# Mutational analysis of a nanobody against RegX3

The nanobody covered a patch of the alphaproteobacterial sensory transduction protein RegX3 formed by a short strand, neighbouring helices and their flanking loops.

Target sequence: MLLARLRAQLRQHEQSEEAVFTIGPYTFRPSAKLLVDGKGSKIRLTEKETSILKFLYRAGEKVITREVLLHEVWGYNAGITTHTLETHIYRLRQKIERDPSNAQLLVTEGGGYKLVP

Starting nanobody: EVQLVESGGGVVQPGGSLRLSCAASGFTVSRSIMYWYRQAAGIERELIARIRGSGSIKYVDSVKGRFTISRDNSENTMYLQMNSLRAEDTGLYYCAAIVDLPEENVLRLYWGQGTLVTVSS

Computed backbone of the complex, before any changes:
Amino acid sequence: MLLARLRAQLRQHEQSEEAVFTIGPYTFRPSAKLLVDGKGSKIRLTEKETSILKFLYRAGEKVITREVLLHEVWGYNAGITTHTLETHIYRLRQKIERDPSNAQLLVTEGGGYKLVP
Amino acid sequence: EVQLVESGGGVVQPGGSLRLSCAASGFTVSRSIMYWYRQAAGIERELIARIRGSGSIKYVDSVKGRFTISRDNSENTMYLQMNSLRAEDTGLYYCAAIVDLPEENVLRLYWGQGTLVTVSS
Repeated sequence: MLLARLRAQLRQHEQSEEAVFTIGPYTFRPSAKLLVDGKGSKIRLTEKETSILKFLYRAGEKVITREVLLHEVWGYNAGITTHTLETHIYRLRQKIERDPSNAQLLVTEGGGYKLVP
Repeated sequence: EVQLVESGGGVVQPGGSLRLSCAASGFTVSRSIMYWYRQAAGIERELIARIRGSGSIKYVDSVKGRFTISRDNSENTMYLQMNSLRAEDTGLYYCAAIVDLPEENVLRLYWGQGTLVTVSS
């Protein structure tokens, strides 16, 4: 019983790295860098777009400041600025929002962003 | 009320070792993403190591095999063991943490004040 419980906890941890998420009309598969809508249409994501969505999703609708996102998605890179992040947010909205100029899923708030799944 | 306090910096010879500490208050290190950064004179602050709440660790290539990040949850403290130090490791060393502020519904980055490491003969 104890070993089975420990193995279940390890699988849960690993599965959380490979989990499938629901974001609005999409099923999000981070390991495949893929969003699939209810009609089966596929939207492919870049590695950075996937990392942004995954981090925001795991934050549970908390606001993530721009500085946190820059550090977590890009780590260290002397050339990375808030402009780089904003470009990626723009491109991501083009892919996932019904109306990118009126975002409902990937929302700007309080000096940062949150995901409303 | 969130504070990060670095200690353990000093002067060492090339090839020497130091252990840096980052004592945290106002949050729990075991549940936070924490970092070590360094800043040499005249250049930008650079990330050198990260540890996640899960225990997942990342190092930049220049310190791999020489530096070890760890934490002691009972002391609420993160560490950086630095071995085989070189002159280019000289700089101010900062810890940082992503802290969950539930009353603000935000995750925010906090910084320590830094501790100086000098590697010189």

Initially, the binder's CDR3 ran along the target strand, Val63 to Thr65, while CDR1, CDR2 and the framework met the helix bearing target His71 and Glu72. Numbering is sequential along each chain and follows no antibody scheme.

All structures and binding changes were computed, and none was measured. Each variant was built on the template, the best design so far, which was replaced only where stated.

## 1. R50Y + L107I

Binder Arg50 grazed target Glu72, while binder Leu107 lay against target Lys62 and Ile64 and paired its backbone with Val63. With both mutations, the target was predicted to be held about equally tightly. Ile107 extended the pairing to target Thr65, but Tyr50 made no lasting contact and binder Arg52 lost its salt bridge to target Glu72, so gains and losses may have cancelled.

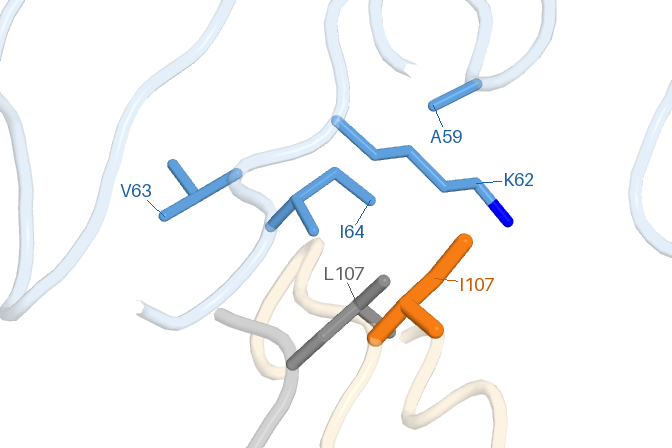
L107I is shown with the old side chain gray, the new one orange, and target Lys62, Val63 and Ile64 blue. Each close-up shows one of several predicted models, with close polar atoms joined by dashes; the text goes by what most predictions agree on, which may be fewer bonds.

## 2. D100R + L107N

Binder Asp100 formed a salt bridge with target Lys62, which binder Leu107 also touched. This variant was expected to bind far more weakly than the template. No reliable complex emerged, although charge repulsion and lost hydrophobic packing were plausible causes.

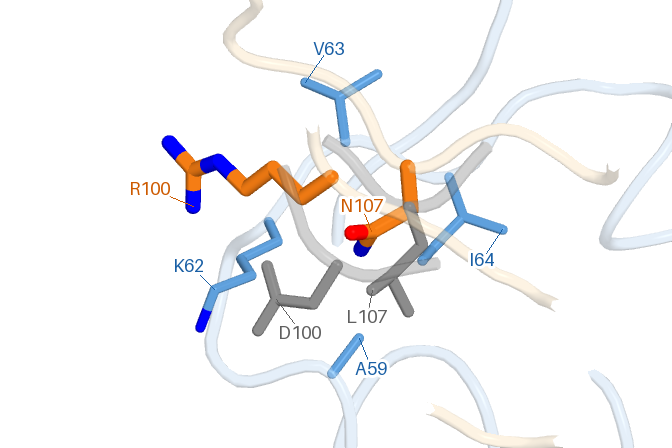
D100R and L107N are shown near target Lys62, Val63 and Ile64.

## 3. N105R + L107S

Binder Asn105 hydrogen-bonded to the backbone of target Glu61 and, like binder Leu107, to that of Val63. Mutating both impaired predicted binding. The placement became uncertain, perhaps because serine could not replace leucine's packing, although Arg105 may have contributed.

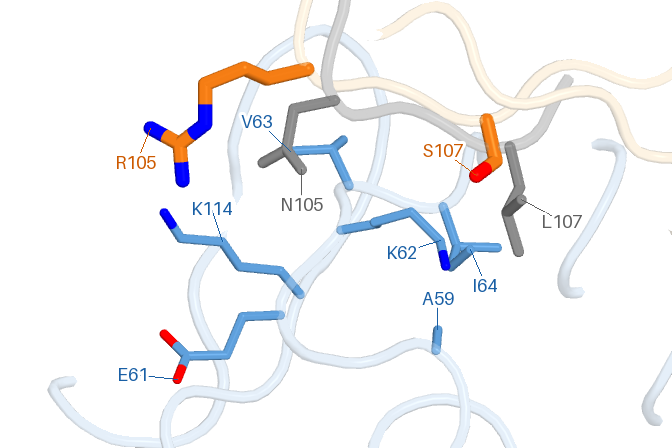
N105R and L107S appear beside target Glu61 to Ile64.

## 4. S56N

Binder Ser56, in CDR2, had no persistent contact with the target. Its mutation left the modelled interaction essentially alone. Asparagine also found no partner, suggesting that this position lay outside the interface.

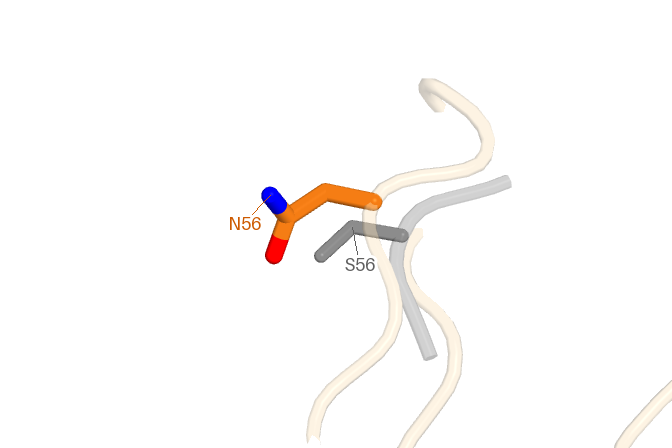
S56N is shown with no target residue close enough to draw.

## 5. S54D + V106I

Binder Ser54 had no stable partner, and binder Val106 rested on target Val63. For predicted binding, the pair was roughly neutral. Asp54 remained unengaged, while the larger Ile106 also reached target Thr65 without evident benefit.

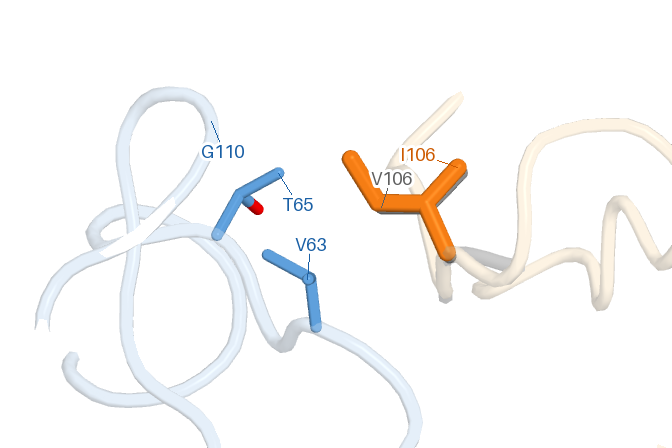
V106I appears with target Val63, Thr65 and Gly110.

## 6. L109H

Binder Leu109 lay against Glu67 and His71 on the target helix. With histidine there, the target was predicted to be held more weakly. The new contacts could not be established, but a polar ring probably suited this site less than a hydrophobic side chain.

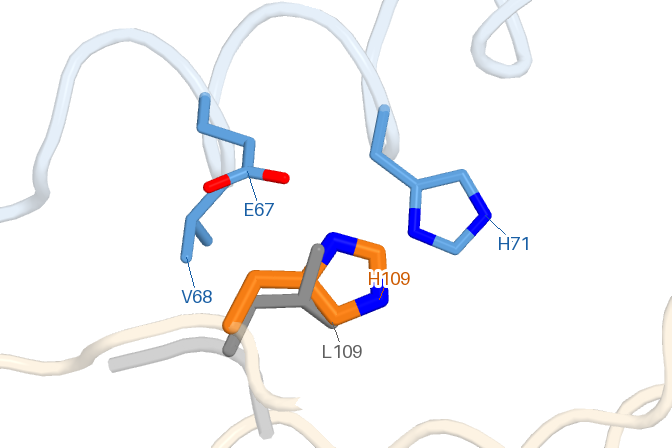
L109H is shown beside target Glu67, Val68 and His71.

## 7. L107G + R108E

Binder Leu107 contacted target Lys62 to Ile64, whereas binder Arg108 only brushed target Thr65 and Val68. Binding was expected to be far weaker than the template's. No dependable arrangement was found. Glycine may have removed packing and loosened the paired backbone, though its effect was inseparable from the charge reversal.

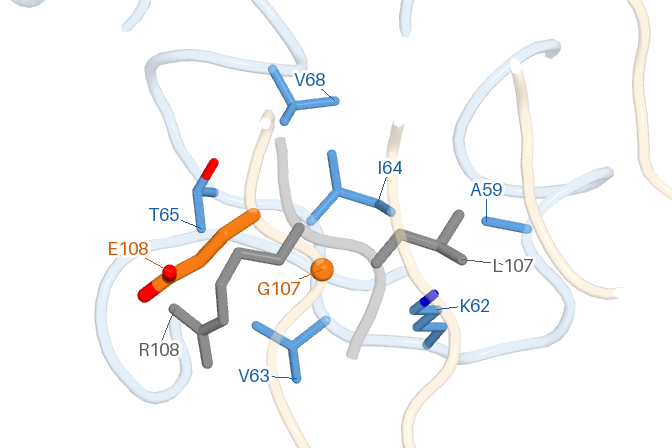
L107G and R108E appear with target Lys62 to Thr65 and Val68.

## 8. P102W

Binder Pro102 made only glancing contact with target Lys62. The mutation had no appreciable effect on computed binding. Tryptophan touched that lysine just as lightly, its bulk apparently going unused.

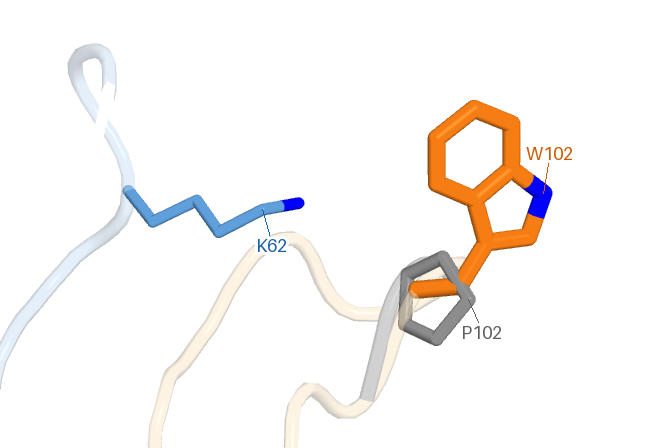
P102W is shown near target Lys62.

## 9. S56N + L109F

Binder Ser56 was unengaged, and binder Leu109 met target Glu67 and His71. These mutations left the predicted interaction about as strong. Asn56 stayed free, while Phe109 kept leucine's partners and added target Val68, suggesting room for a larger hydrophobic group. Binder Trp111 gained helix contacts, but binder Asn105 lost its bond to target Glu61.

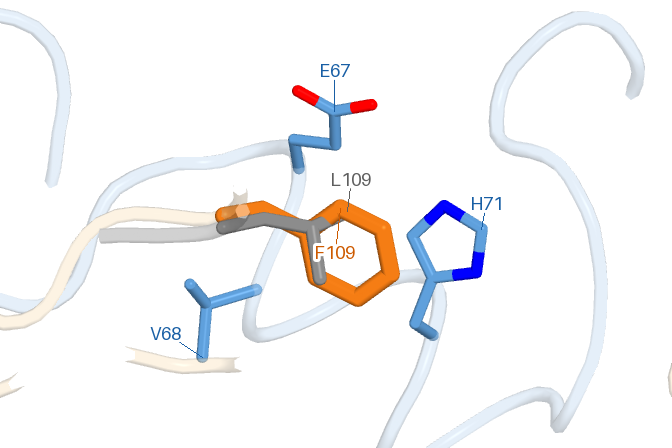
L109F appears beside target Glu67, Val68 and His71.

## 10. I33N + L109H

Binder Ile33, in CDR1, touched target Phe55, and binder Leu109 leaned on the target helix. For predicted binding, the pair was detrimental. The geometry was unresolved, and since L109H alone had been unfavorable, the role of Asn33 remained unclear.

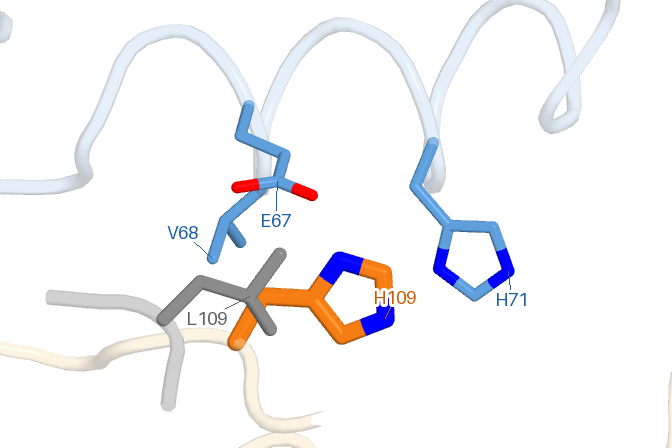
L109H is drawn with target Glu67, Val68 and His71.

## 11. D100Y

Binder Asp100 lay against target Lys62 and formed a salt bridge with it. With tyrosine there, the target was predicted to be held far more tightly, and this variant became the template. Tyr100 kept the packing without the salt bridge, while binder Leu107 gained backbone hydrogen bonding to target Thr65 and binder Arg108 settled against that threonine. The ring may have suited the lysine's aliphatic stem and helped seat CDR3 along the strand.

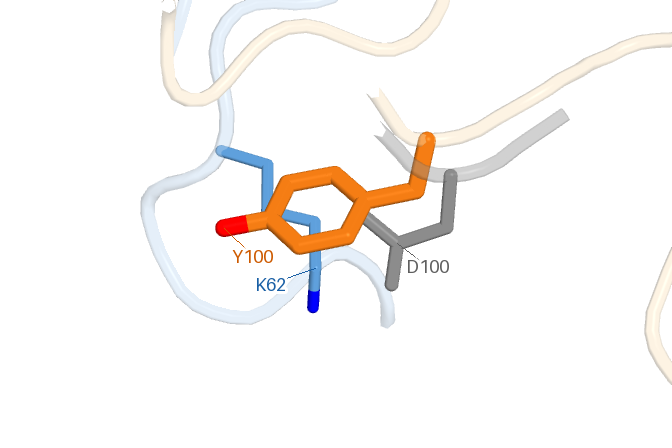
D100Y is shown beside target Lys62.

## 12. I98E

Binder Ile98 rested on target Val68 and Glu72. This variant was expected to bind far more weakly than the template. It could not be placed reliably, probably because a carboxylate suited neither the nonpolar valine nor the like-charged glutamate.

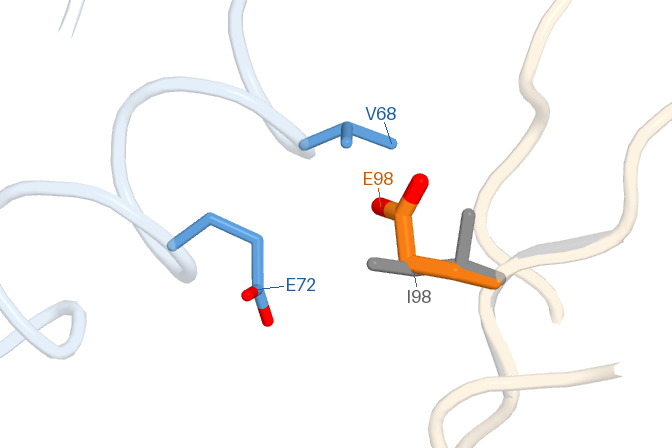
I98E is laid onto the earlier design's pose, beside target Val68 and Glu72.

## 13. Y100H + L109G

Binder Tyr100 contacted target Lys62, and binder Leu109 contacted target Glu67 and His71. Replacing both impaired modelled binding. His100 still met the lysine, but Gly109 only skimmed the target, and new framework contacts with target Gly75 and Ala78 did not compensate. Lost helix packing was a likely cause, though not an isolated one.

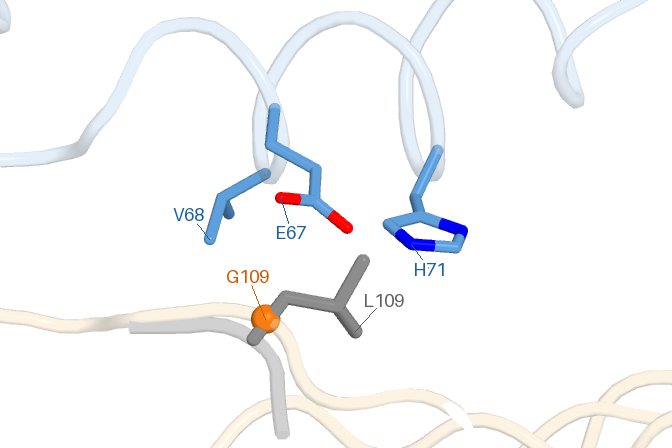
L109G appears with target Glu67, Val68 and His71.

## 14. I98M + R108Y

Binder Ile98 touched target Val68 and Glu72, and binder Arg108 touched target Thr65. The mutations left predicted affinity about the same. Both new side chains kept those partners, suggesting tolerance, although the nanobody shifted, gaining a hydrogen bond to target Asn77 while losing backbone pairing with Thr65 and the salt bridge to Glu72.

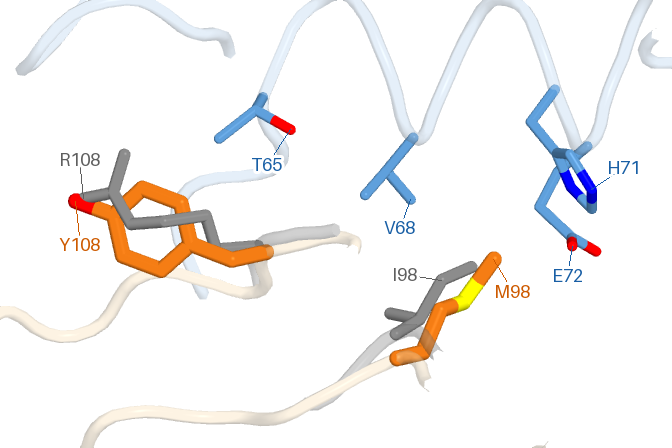
I98M and R108Y are shown with target Thr65, Val68, His71 and Glu72.

## 15. Y35F + R108A

Binder Tyr35 hydrogen-bonded to target Glu72, while binder Arg108 lay on target Thr65. For predicted binding, the pair was beneficial, and it entered the template. Phe35 packed against target His71, Ala108 made only marginal contact, and binder Arg52 lost its salt bridge to target Glu72. These contacts did not clearly explain the gain, and neither mutation was tested alone.

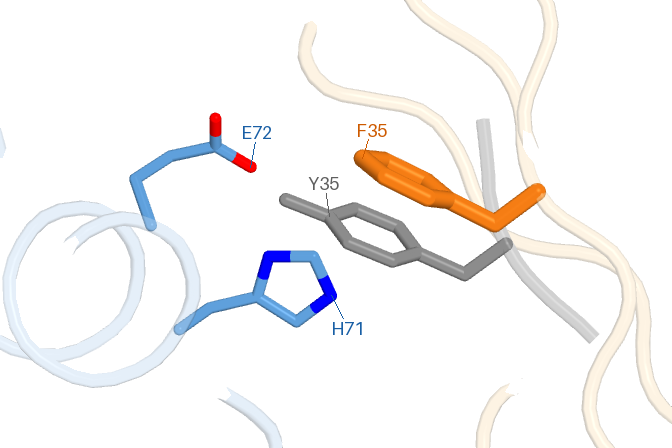
Y35F appears beside target His71 and Glu72.

## 16. I33K + I98L

Binder Ile33 by now had no consistent partner, while binder Ile98 still met target Val68 and Glu72. The mutations strengthened the predicted interaction and were carried forward. Lys33 formed a salt bridge with target Glu72, Leu98 preserved the helix packing, and binder Leu107 exchanged target Lys62 for Phe55. Restoring a positive partner for the glutamate plausibly helped, although Leu98 may also have contributed.

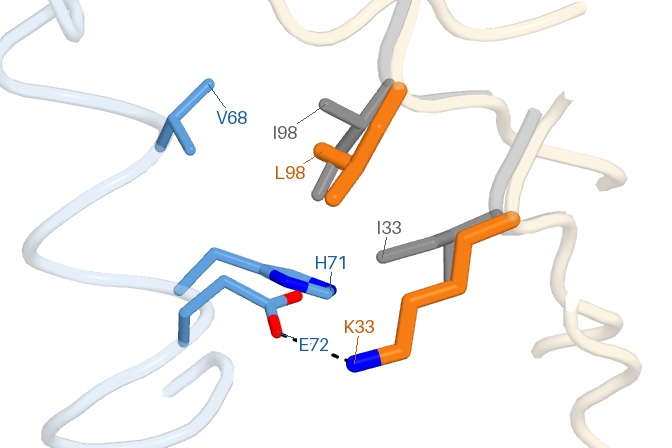
I33K and I98L are shown with target Val68, His71 and Glu72.

## 17. F35H + N105Y

Binder Phe35 lay against target His71, and binder Asn105 bonded to the backbone of target Glu61 and Val63. Binding was expected to be far weaker than the template's. No trustworthy complex resulted. Histidine may have packed poorly, or tyrosine may have disrupted the hydrogen bonding near the strand.

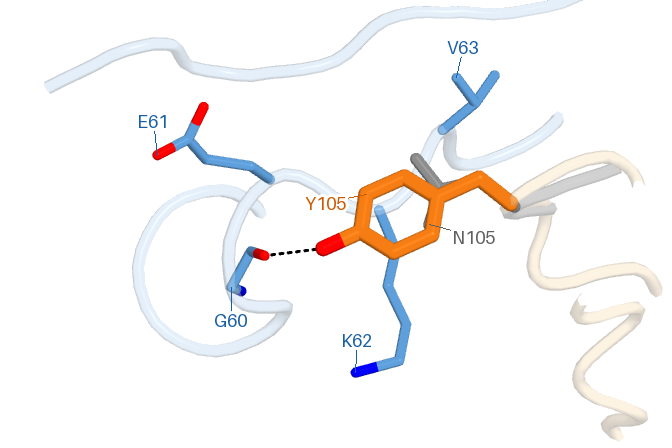
N105Y appears beside target Gly60 to Val63.

## The final design and the preferences of the site

The best design was variant 16, which carried I33K + Y35F + I98L + D100Y + R108A. Its interface was modelled with confidence, and it was predicted to bind far better than the starting nanobody.

Final sequence: EVQLVESGGGVVQPGGSLRLSCAASGFTVSRSKMFWYRQAAGIERELIARIRGSGSIKYVDSVKGRFTISRDNSENTMYLQMNSLRAEDTGLYYCAALVYLPEENVLALYWGQGTLVTVSS

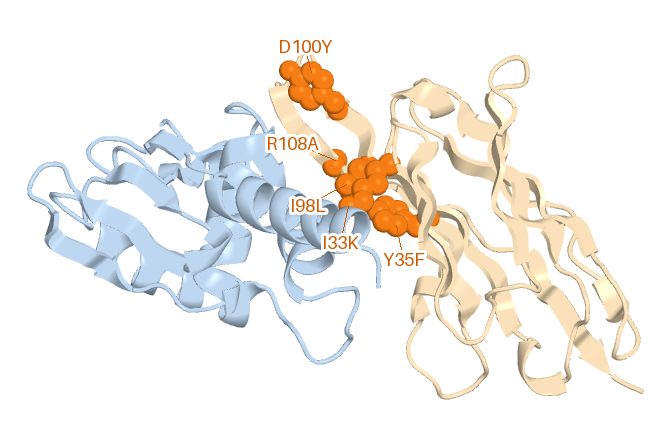
The final complex is shown with the target pale blue, the binder pale orange and the mutated side chains as orange spheres.

Along the target strand, the predictions favored CDR3 backbone pairing with Val63 and Thr65, supported by binder Asn105 and a branched hydrophobic residue at 107. Against target Lys62, they preferred tyrosine at binder position 100 to a salt-bridging aspartate. On the helix, they favored nonpolar side chains at binder positions 98 and 109 and, on evidence from paired mutations, Phe35 against target His71 and Lys33 opposite target Glu72. The changes tried at binder positions 54, 56, 102 and 106 mattered little, and 108 did not need arginine.

The predictions argued against glutamate at binder position 98 and histidine at 109. Less certainly, because the mutations came in pairs, they disfavored small or polar residues at 107, glycine at 109, arginine at 100, histidine at 35 and bulky replacements for Asn105.